# Designing a minibinder against antibiotic biosynthesis monooxygenase

Target, antibiotic biosynthesis monooxygenase: MIKVMIGFHKKPDSDIQPVLQKLRSFAMTFQGFKGMESLESDEGGSIIVMEFNWESLDHWKAWKASQVQKQILEDAAGLLLDRPKMSVYKVVPLSGWPTGGSLP

Starting binder: SLRRRLRRHIRRASPAQRRAFRKLYKKYGDDFIRFLYNLLQFAKSGADEEQLRRRALALLAGEKFSEDEKREFARFFESLIREGRRARQ

Predicted starting complex, target first:
Amino acid sequence: MIKVMIGFHKKPDSDIQPVLQKLRSFAMTFQGFKGMESLESDEGGSIIVMEFNWESLDHWKAWKASQVQKQILEDAAGLLLDRPKMSVYKVVPLSGWPTGGSLP
Amino acid sequence: SLRRRLRRHIRRASPAQRRAFRKLYKKYGDDFIRFLYNLLQFAKSGADEEQLRRRALALLAGEKFSEDEKREFARFFESLIREGRRARQ
Repeated sequence: MIKVMIGFHKKPDSDIQPVLQKLRSFAMTFQGFKGMESLESDEGGSIIVMEFNWESLDHWKAWKASQVQKQILEDAAGLLLDRPKMSVYKVVPLSGWPTGGSLP
Repeated sequence: SLRRRLRRHIRRASPAQRRAFRKLYKKYGDDFIRFLYNLLQFAKSGADEEQLRRRALALLAGEKFSEDEKREFARFFESLIREGRRARQ
């Protein structure tokens, strides 16, 4: 499982919800898409974080390289103060901790 | 087959629908065709029509279409969804 966090620094009077919904609508048609959430600070602000979930890194890479993803982000550039910031994470299970007797 | 239904649906599009189709296809390529095929698949599986309609109309966000073009493409999506539902068993 791969989680991708995409930070959007939006202009004060812009609305990026249509952009996020278009991204979701297309991403749902790609193999390995597992879901998407839109996050903002409980205190508000101009940063919206999109959390993408993908089955694997290869699935994310195929989406990132797609014409549709590139075109949507290009169209959204006028709503943003900066380029989107992307961070890719592998989900690491908390299970499998060693027994106390095995630690050095 | 759903592939044949999609092809037929595109061929029967009005001139306004065809112009909008070409704009989206030029911009998004085969990803747009995959989107349309996916709508048919979800409609065949019994997905909620209103949810499918809203998902399809999200594609029009930020596109430079006249109100008439938007209305004609909404009709295109609605009839495509109904085609998918007719394919249910």

All structures and binding effects here are computed, not measured.

## Design 1: K27T

Problem: What would you expect from K27T, in the binder's helix 2?

Solution: Expect much weaker binding. Lys27 forms a salt bridge with the target's Asp75, lies against its Gln71 and hydrogen-bonds to its Gln67 through the backbone. Threonine yields no reliable model of the complex, probably because it lacks lysine's reach and charge. The starting binder remains the parent.

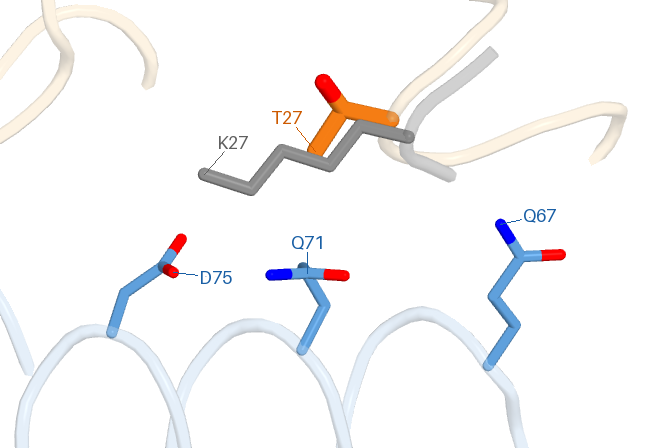
K27T near Gln67, Gln71 and Asp75, with the old side chain gray, the new one orange and target residues blue. Each close-up shows one of several predicted models, with close polar atoms joined by dashes; only those that persist from model to model count as bonds in the text.

## Design 2: F35M

Problem: Does F35M, in helix 3, reduce binding?

Solution: Yes, the predicted loss is large. Phe35 rests on the target's Ser25, Phe26 and Thr29, while the methionine design cannot be placed with any certainty. A flexible chain may be a poor substitute for a flat ring. The parent stays.

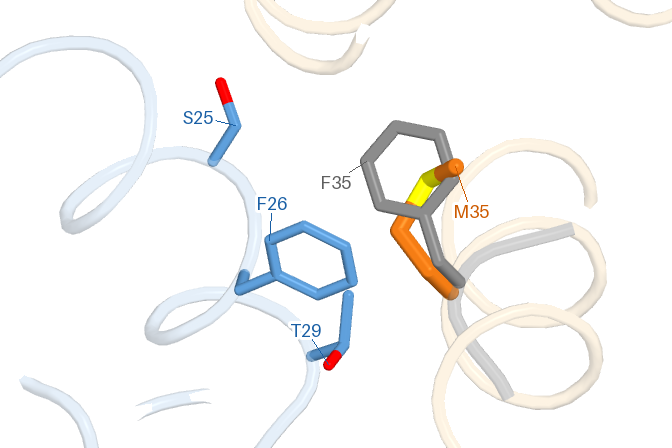
F35M with the target's Ser25, Phe26 and Thr29.

## Design 3: L59V

Problem: Would the binder bind better or worse after L59V, in helix 4?

Solution: Better, by prediction. Like leucine, valine touches the target's Phe26 and keeps a backbone hydrogen bond to its Lys22. The gains lie elsewhere: the binder's Tyr28, Phe32 and Ala61 now nestle against the target's Lys22, Phe26 and Pro18, respectively. A shorter side chain may let the surfaces settle closer. This design becomes the parent.

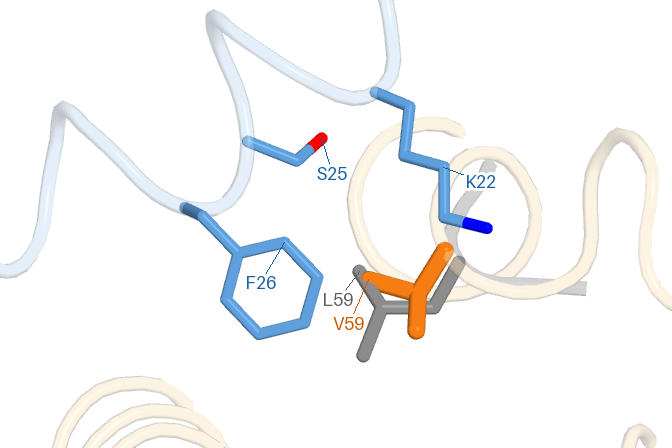
L59V with the target's Lys22, Ser25 and Phe26.

## Design 4: N38G

Problem: What's the likely effect of N38G, in helix 3?

Solution: Likely a gain in binding. Asn38 leans on the target's Thr29, which glycine only grazes. The binder's Phe42 now reaches the target's Met28, and its Arg55 shifts its packing from the target's Ser25 to Arg24, despite their like charges. The binder's Phe32 leaves Phe26. Glycine usually destabilizes helices, but the room it frees may improve the fit. The parent is now L59V/N38G.

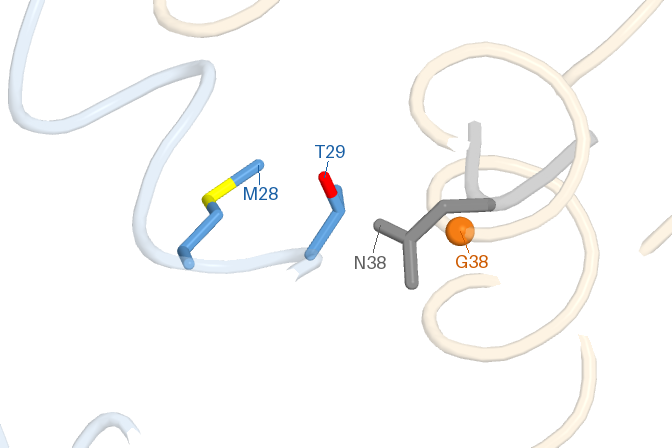
N38G with the target's Met28 and Thr29.

## Design 5: F35Y

Problem: Tell me plainly whether F35Y, in helix 3, helps or harms binding.

Solution: Neither, really, in the prediction. Tyrosine keeps the ring against the target's Ser25 and Phe26, reaches Thr29 and adds a hydrogen bond to Ser25. That bond may only repay the cost of taking a hydroxyl out of water. The parent keeps Phe35.

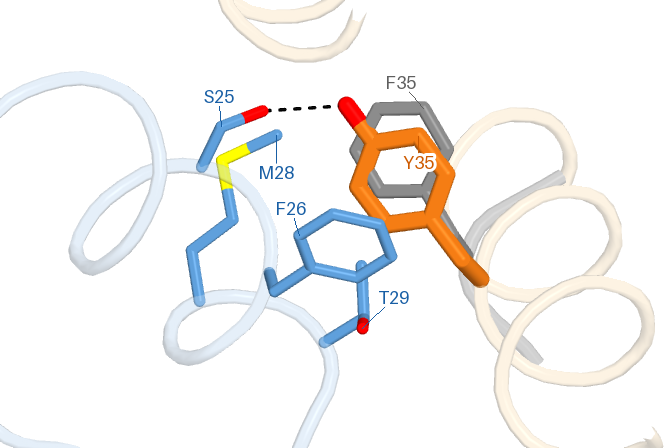
F35Y with the target's Ser25, Phe26 and Thr29.

## Design 6: Y28L

Problem: What would you expect if Y28L were applied to helix 2?

Solution: Expect roughly unchanged binding. Leucine gives up tyrosine's hydrogen bond and packing with the target's Lys22, but still covers its Phe26, Val68 and Gln71. Nonpolar bulk on this patch seems to matter more than the hydroxyl. The parent keeps Tyr28.

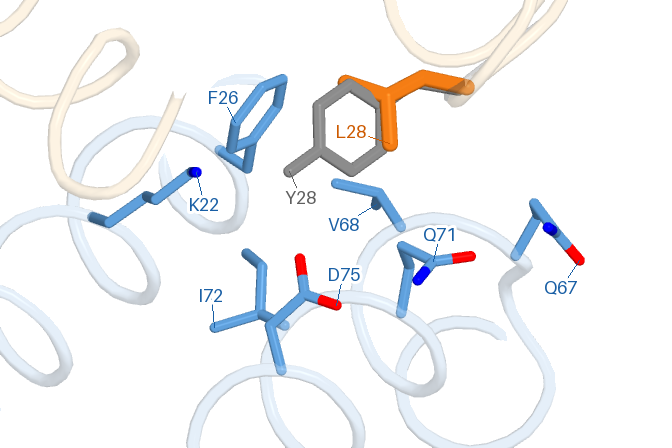
Y28L with the target's Lys22, Phe26, Val68 and Gln71.

## Design 7: F35P

Problem: Does F35P, in helix 3, reduce binding?

Solution: Yes, sharply, according to the calculation, which finds no dependable bound arrangement. Proline removes the aromatic ring from the target's Ser25 and Phe26 and, having no backbone NH, may also distort the binder's helix. The parent stays.

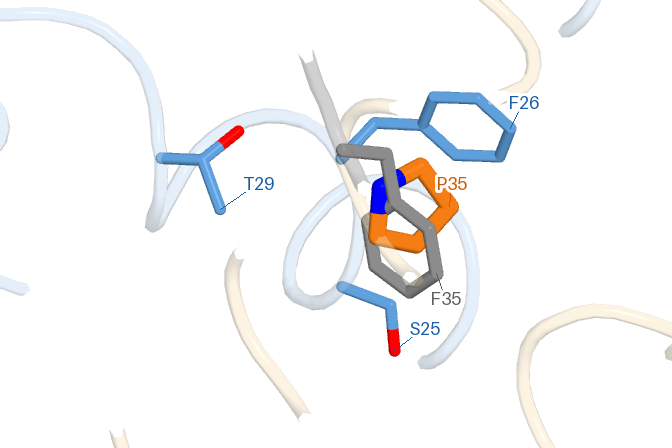
F35P with the target's Ser25, Phe26 and Thr29.

## Design 8: L52F

Problem: Would the binder bind better or worse after L52F, in helix 4?

Solution: Much worse, the model suggests. Leu52 only brushes the target's Met28, and phenylalanine makes no lasting contact. Elsewhere, the binder's Asp31, Arg34 and Phe42 lose contacts with the target's Gln67 backbone, Phe30 and Met28, respectively. These distant losses suggest a disturbance of the binder's own packing. The mutation is dropped.

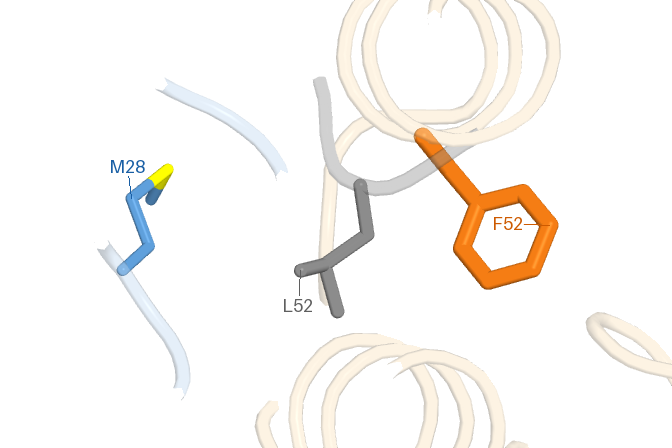
L52F with the target's Met28.

## Design 9: A58S

Problem: What's the likely effect of A58S, in helix 4?

Solution: Likely a large loss in binding. Serine keeps alanine's contact with the target's Gln21 and adds a hydrogen bond to its Ser25, while the binder's Ala61 leaves the target's Pro18. These changes hardly explain the drop, though serine's weaker preference for helices may contribute. Ala58 stays.

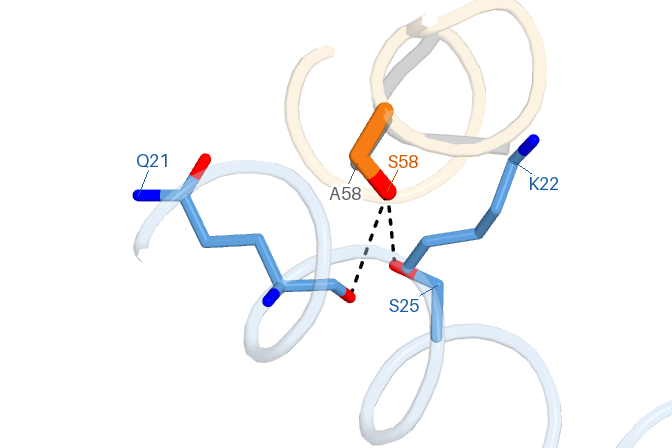
A58S with the target's Gln21, Lys22 and Ser25.

## Design 10: L52N

Problem: Tell me plainly whether L52N, in helix 4, helps or harms binding.

Solution: It harms predicted binding. Asparagine does not hold leucine's faint contact with the target's Met28, and the binder's Arg55 and Ala61 withdraw from the target's Arg24 and Pro18. A short polar side chain may support the helical bundle less well. The parent stays.

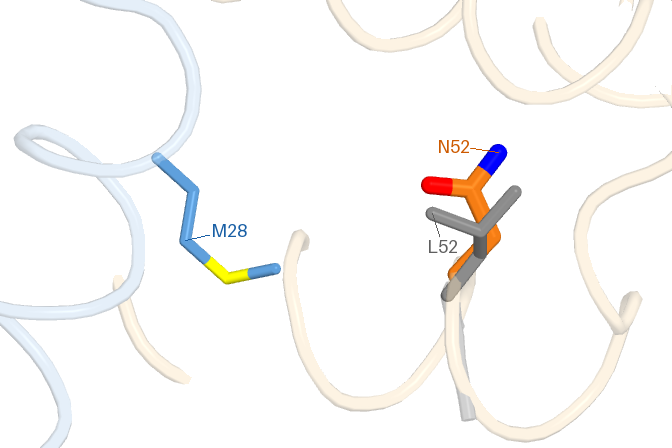
L52N with the target's Met28.

## Design 11: D31P

Problem: What would you expect from D31P, in helix 3?

Solution: Expect far weaker binding. Asp31 hydrogen-bonds to the backbone of the target's Gln67 and Val68, at the start of a helix, where exposed NH groups suit a carboxylate. Proline touches the target's Phe30 and Val68 but cannot replace those bonds, which probably explains the loss. Asp31 stays.

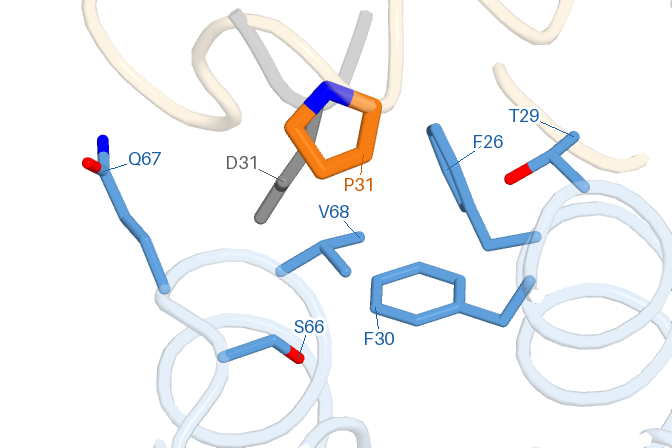
D31P with the target's Phe30, Gln67 and Val68.

## Design 12: Y28D

Problem: Does Y28D, in helix 2, reduce binding?

Solution: Yes, it is predicted to. Aspartate loses tyrosine's hold on the target's Lys22 and scarcely reaches its Phe26, Val68 and Gln71. The binder's Lys27 also loses its backbone bond to the target's Gln67. A short, charged group seems ill-suited to this largely nonpolar patch. The parent stays.

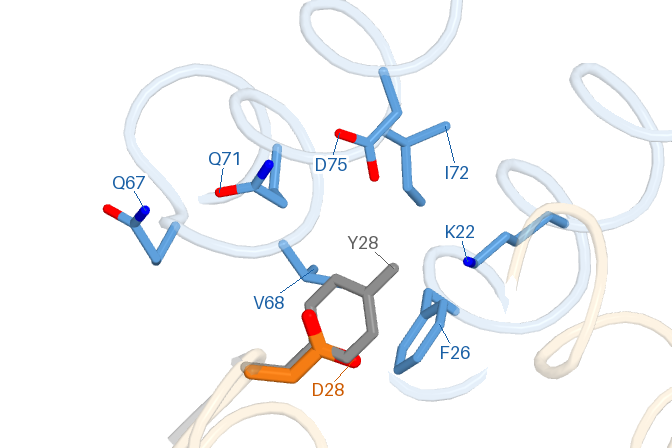
Y28D with the target's Lys22, Phe26, Val68 and Gln71.

## Design 13: L52I

Problem: Would the binder bind better or worse after L52I, in helix 4?

Solution: Worse, by prediction. Isoleucine has no persistent target contact, where leucine skims the target's Met28, and the binder's Phe32 regains the target's Phe26. The contacts do not account for the loss. Since the two side chains are isomers, shape may matter as well as hydrophobicity. Leu52 stays.

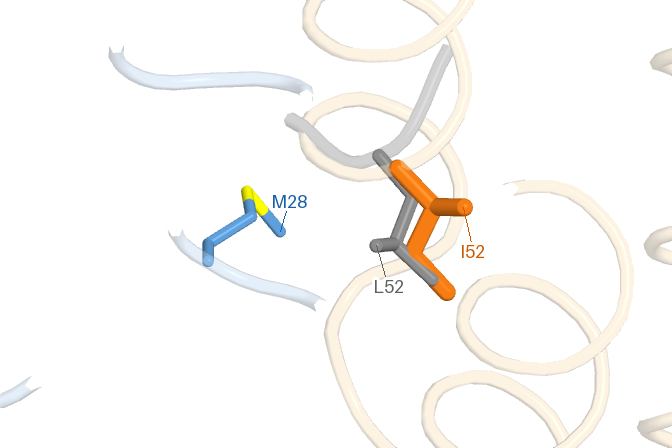
L52I with the target's Met28.

## Design 14: Y28Q

Problem: What's the likely effect of Y28Q, in helix 2?

Solution: Likely a steep loss in binding. Glutamine still meets the target's Phe26 but lets go of Lys22, Val68 and Gln71. Leucine is tolerated here while aspartate and glutamine are not, which points to a need for nonpolar bulk. The parent stays.

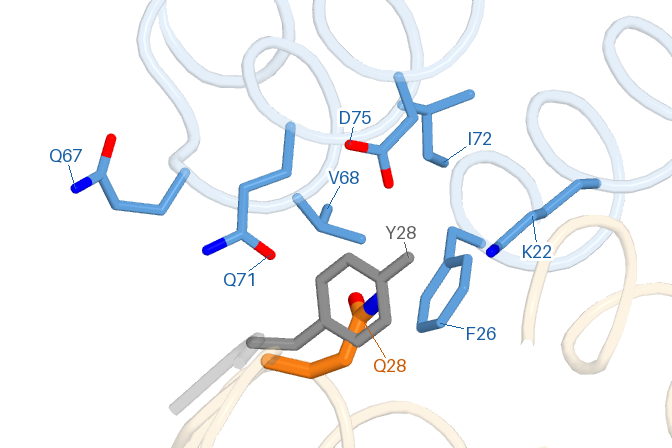
Y28Q with the target's Lys22, Phe26, Val68 and Gln71.

## Design 15: F35T

Problem: Tell me plainly whether F35T, in helix 3, helps or harms binding.

Solution: It harms modelled binding. Threonine keeps contact with the target's Phe26 but not its Ser25. Only tyrosine has matched phenylalanine here, so a broad aromatic face appears to be what counts. Phe35 stays.

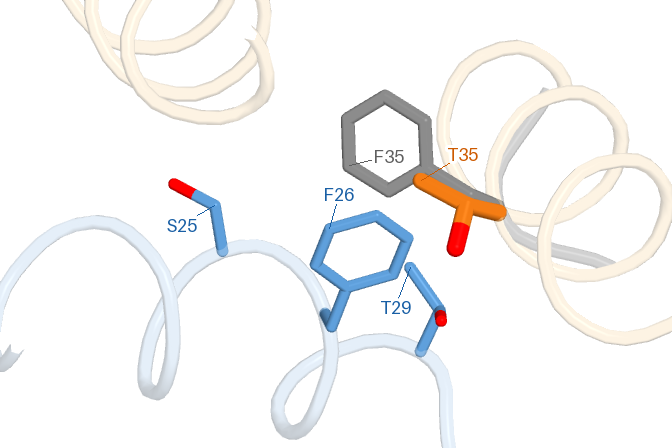
F35T with the target's Ser25, Phe26 and Thr29.

## Design 16: L52K

Problem: What would you expect if L52K were applied to helix 4?

Solution: Expect much weaker binding. Lysine forms no stable contact with the target's Met28, and the binder's Arg55 stops resting on the target's Arg24. Aromatic, polar, branched and charged replacements all fall short of a leucine that hardly meets the target, suggesting a structural role. The parent stays.

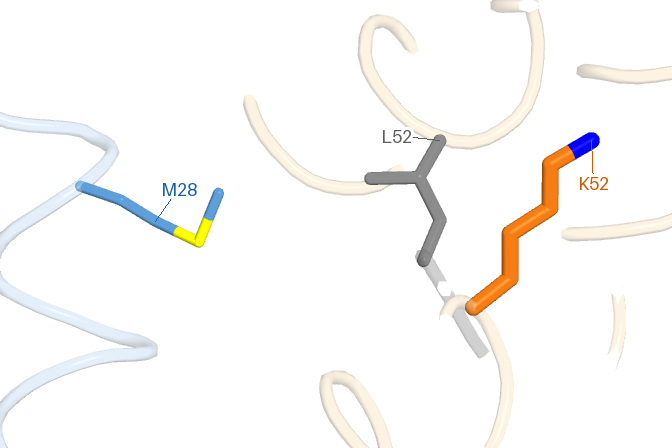
L52K with the target's Met28.

## Design 17: R34Q

Problem: Does R34Q, in helix 3, reduce binding?

Solution: No, it increases predicted binding. Arg34 lies across the target's Thr29 and Phe30, whereas glutamine hydrogen-bonds to the Thr29 backbone. The binder's Phe32 regains the target's Phe26, though its Ala61 leaves Pro18. A shorter, neutral amide may suit this uncharged edge better. The parent is now L59V/N38G/R34Q.

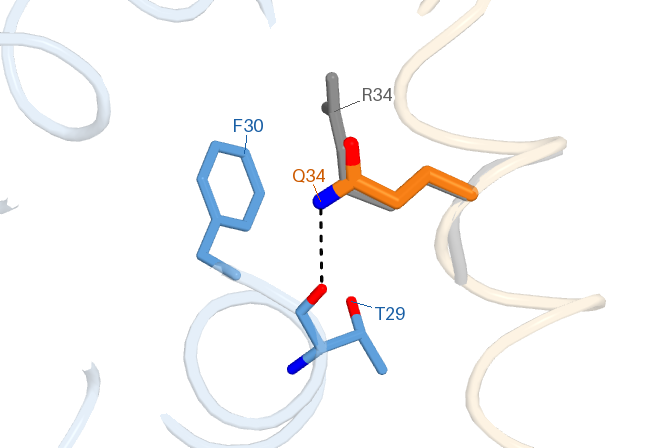
R34Q with the target's Thr29 and Phe30.

## Design 18: V59R

Problem: Would the binder bind better or worse after V59R, in helix 4?

Solution: Far worse, the calculation indicates, with no trustworthy placement on the target. Valine sits against the target's Phe26 and beside its Lys22. Arginine probably crowds that space and brings like charges together. The parent stays.

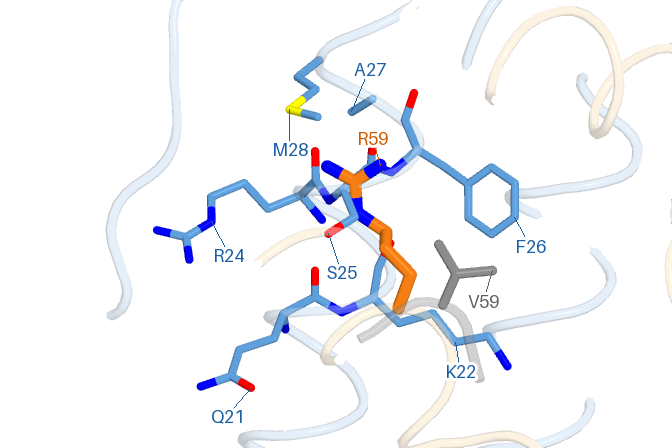
V59R laid onto the parent's pose, with the target's Lys22, Ser25 and Phe26.

## Design 19: V59T

Problem: What's the likely effect of V59T, in helix 4?

Solution: Likely no real change. Threonine has nearly valine's shape and preserves both the contact with the target's Phe26 and the backbone bond to its Lys22. With leucine and arginine both less favored, compactness seems more important than strict hydrophobicity. Val59 stays.

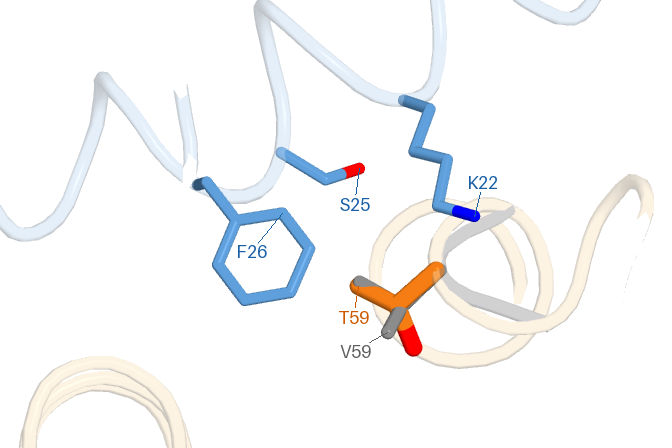
V59T with the target's Lys22, Ser25 and Phe26.

## The final design

The best design carries L59V/N38G/R34Q. It is predicted to bind far better than the starting binder, and its interface is modelled with confidence.

Final sequence: SLRRRLRRHIRRASPAQRRAFRKLYKKYGDDFIQFLYGLLQFAKSGADEEQLRRRALAVLAGEKFSEDEKREFARFFESLIREGRRARQ

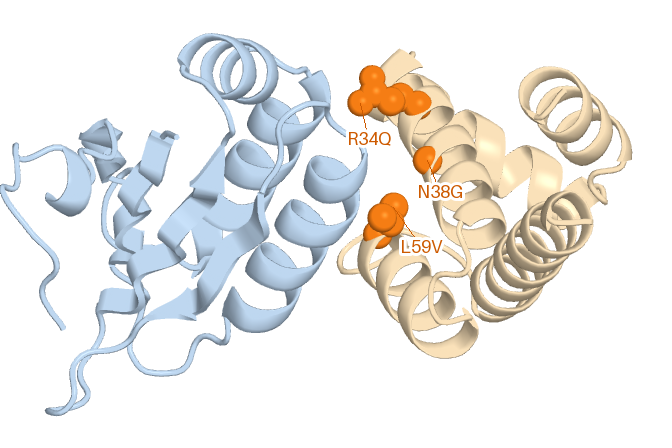
The final complex, with the target pale blue, the binder pale orange and the side chains changed by L59V/N38G/R34Q as orange spheres.

## What this target wants from a binder

The predictions favor nonpolar cover around the target's Phe26, supplied by binder positions 28, 32, 35 and 59. Position 28 needs hydrophobic bulk (tyrosine or leucine), 35 an aromatic ring (phenylalanine or tyrosine), and 59 a compact branched side chain (valine or threonine).

Around this center, they favor the binder's Lys27 pairing with the target's Asp75, and its Asp31 bonding to the backbone of Gln67 and Val68. Beside the target's Thr29, glutamine is preferred to arginine at 34 and glycine to asparagine at 38. The binder's Phe42 and Arg55 on the target's Met28, and its Glu63 paired with Lys22, also contribute contacts, though none is tested by mutation.

The predictions argue against small or polar replacements at 28, nonaromatic residues at 35, threonine at 27, proline at 31 and arginine at 59. They also favor keeping Ala58, where serine fares poorly despite an added hydrogen bond, and Leu52, where every replacement tried lowers predicted binding even though it sits at the very fringe of the interface.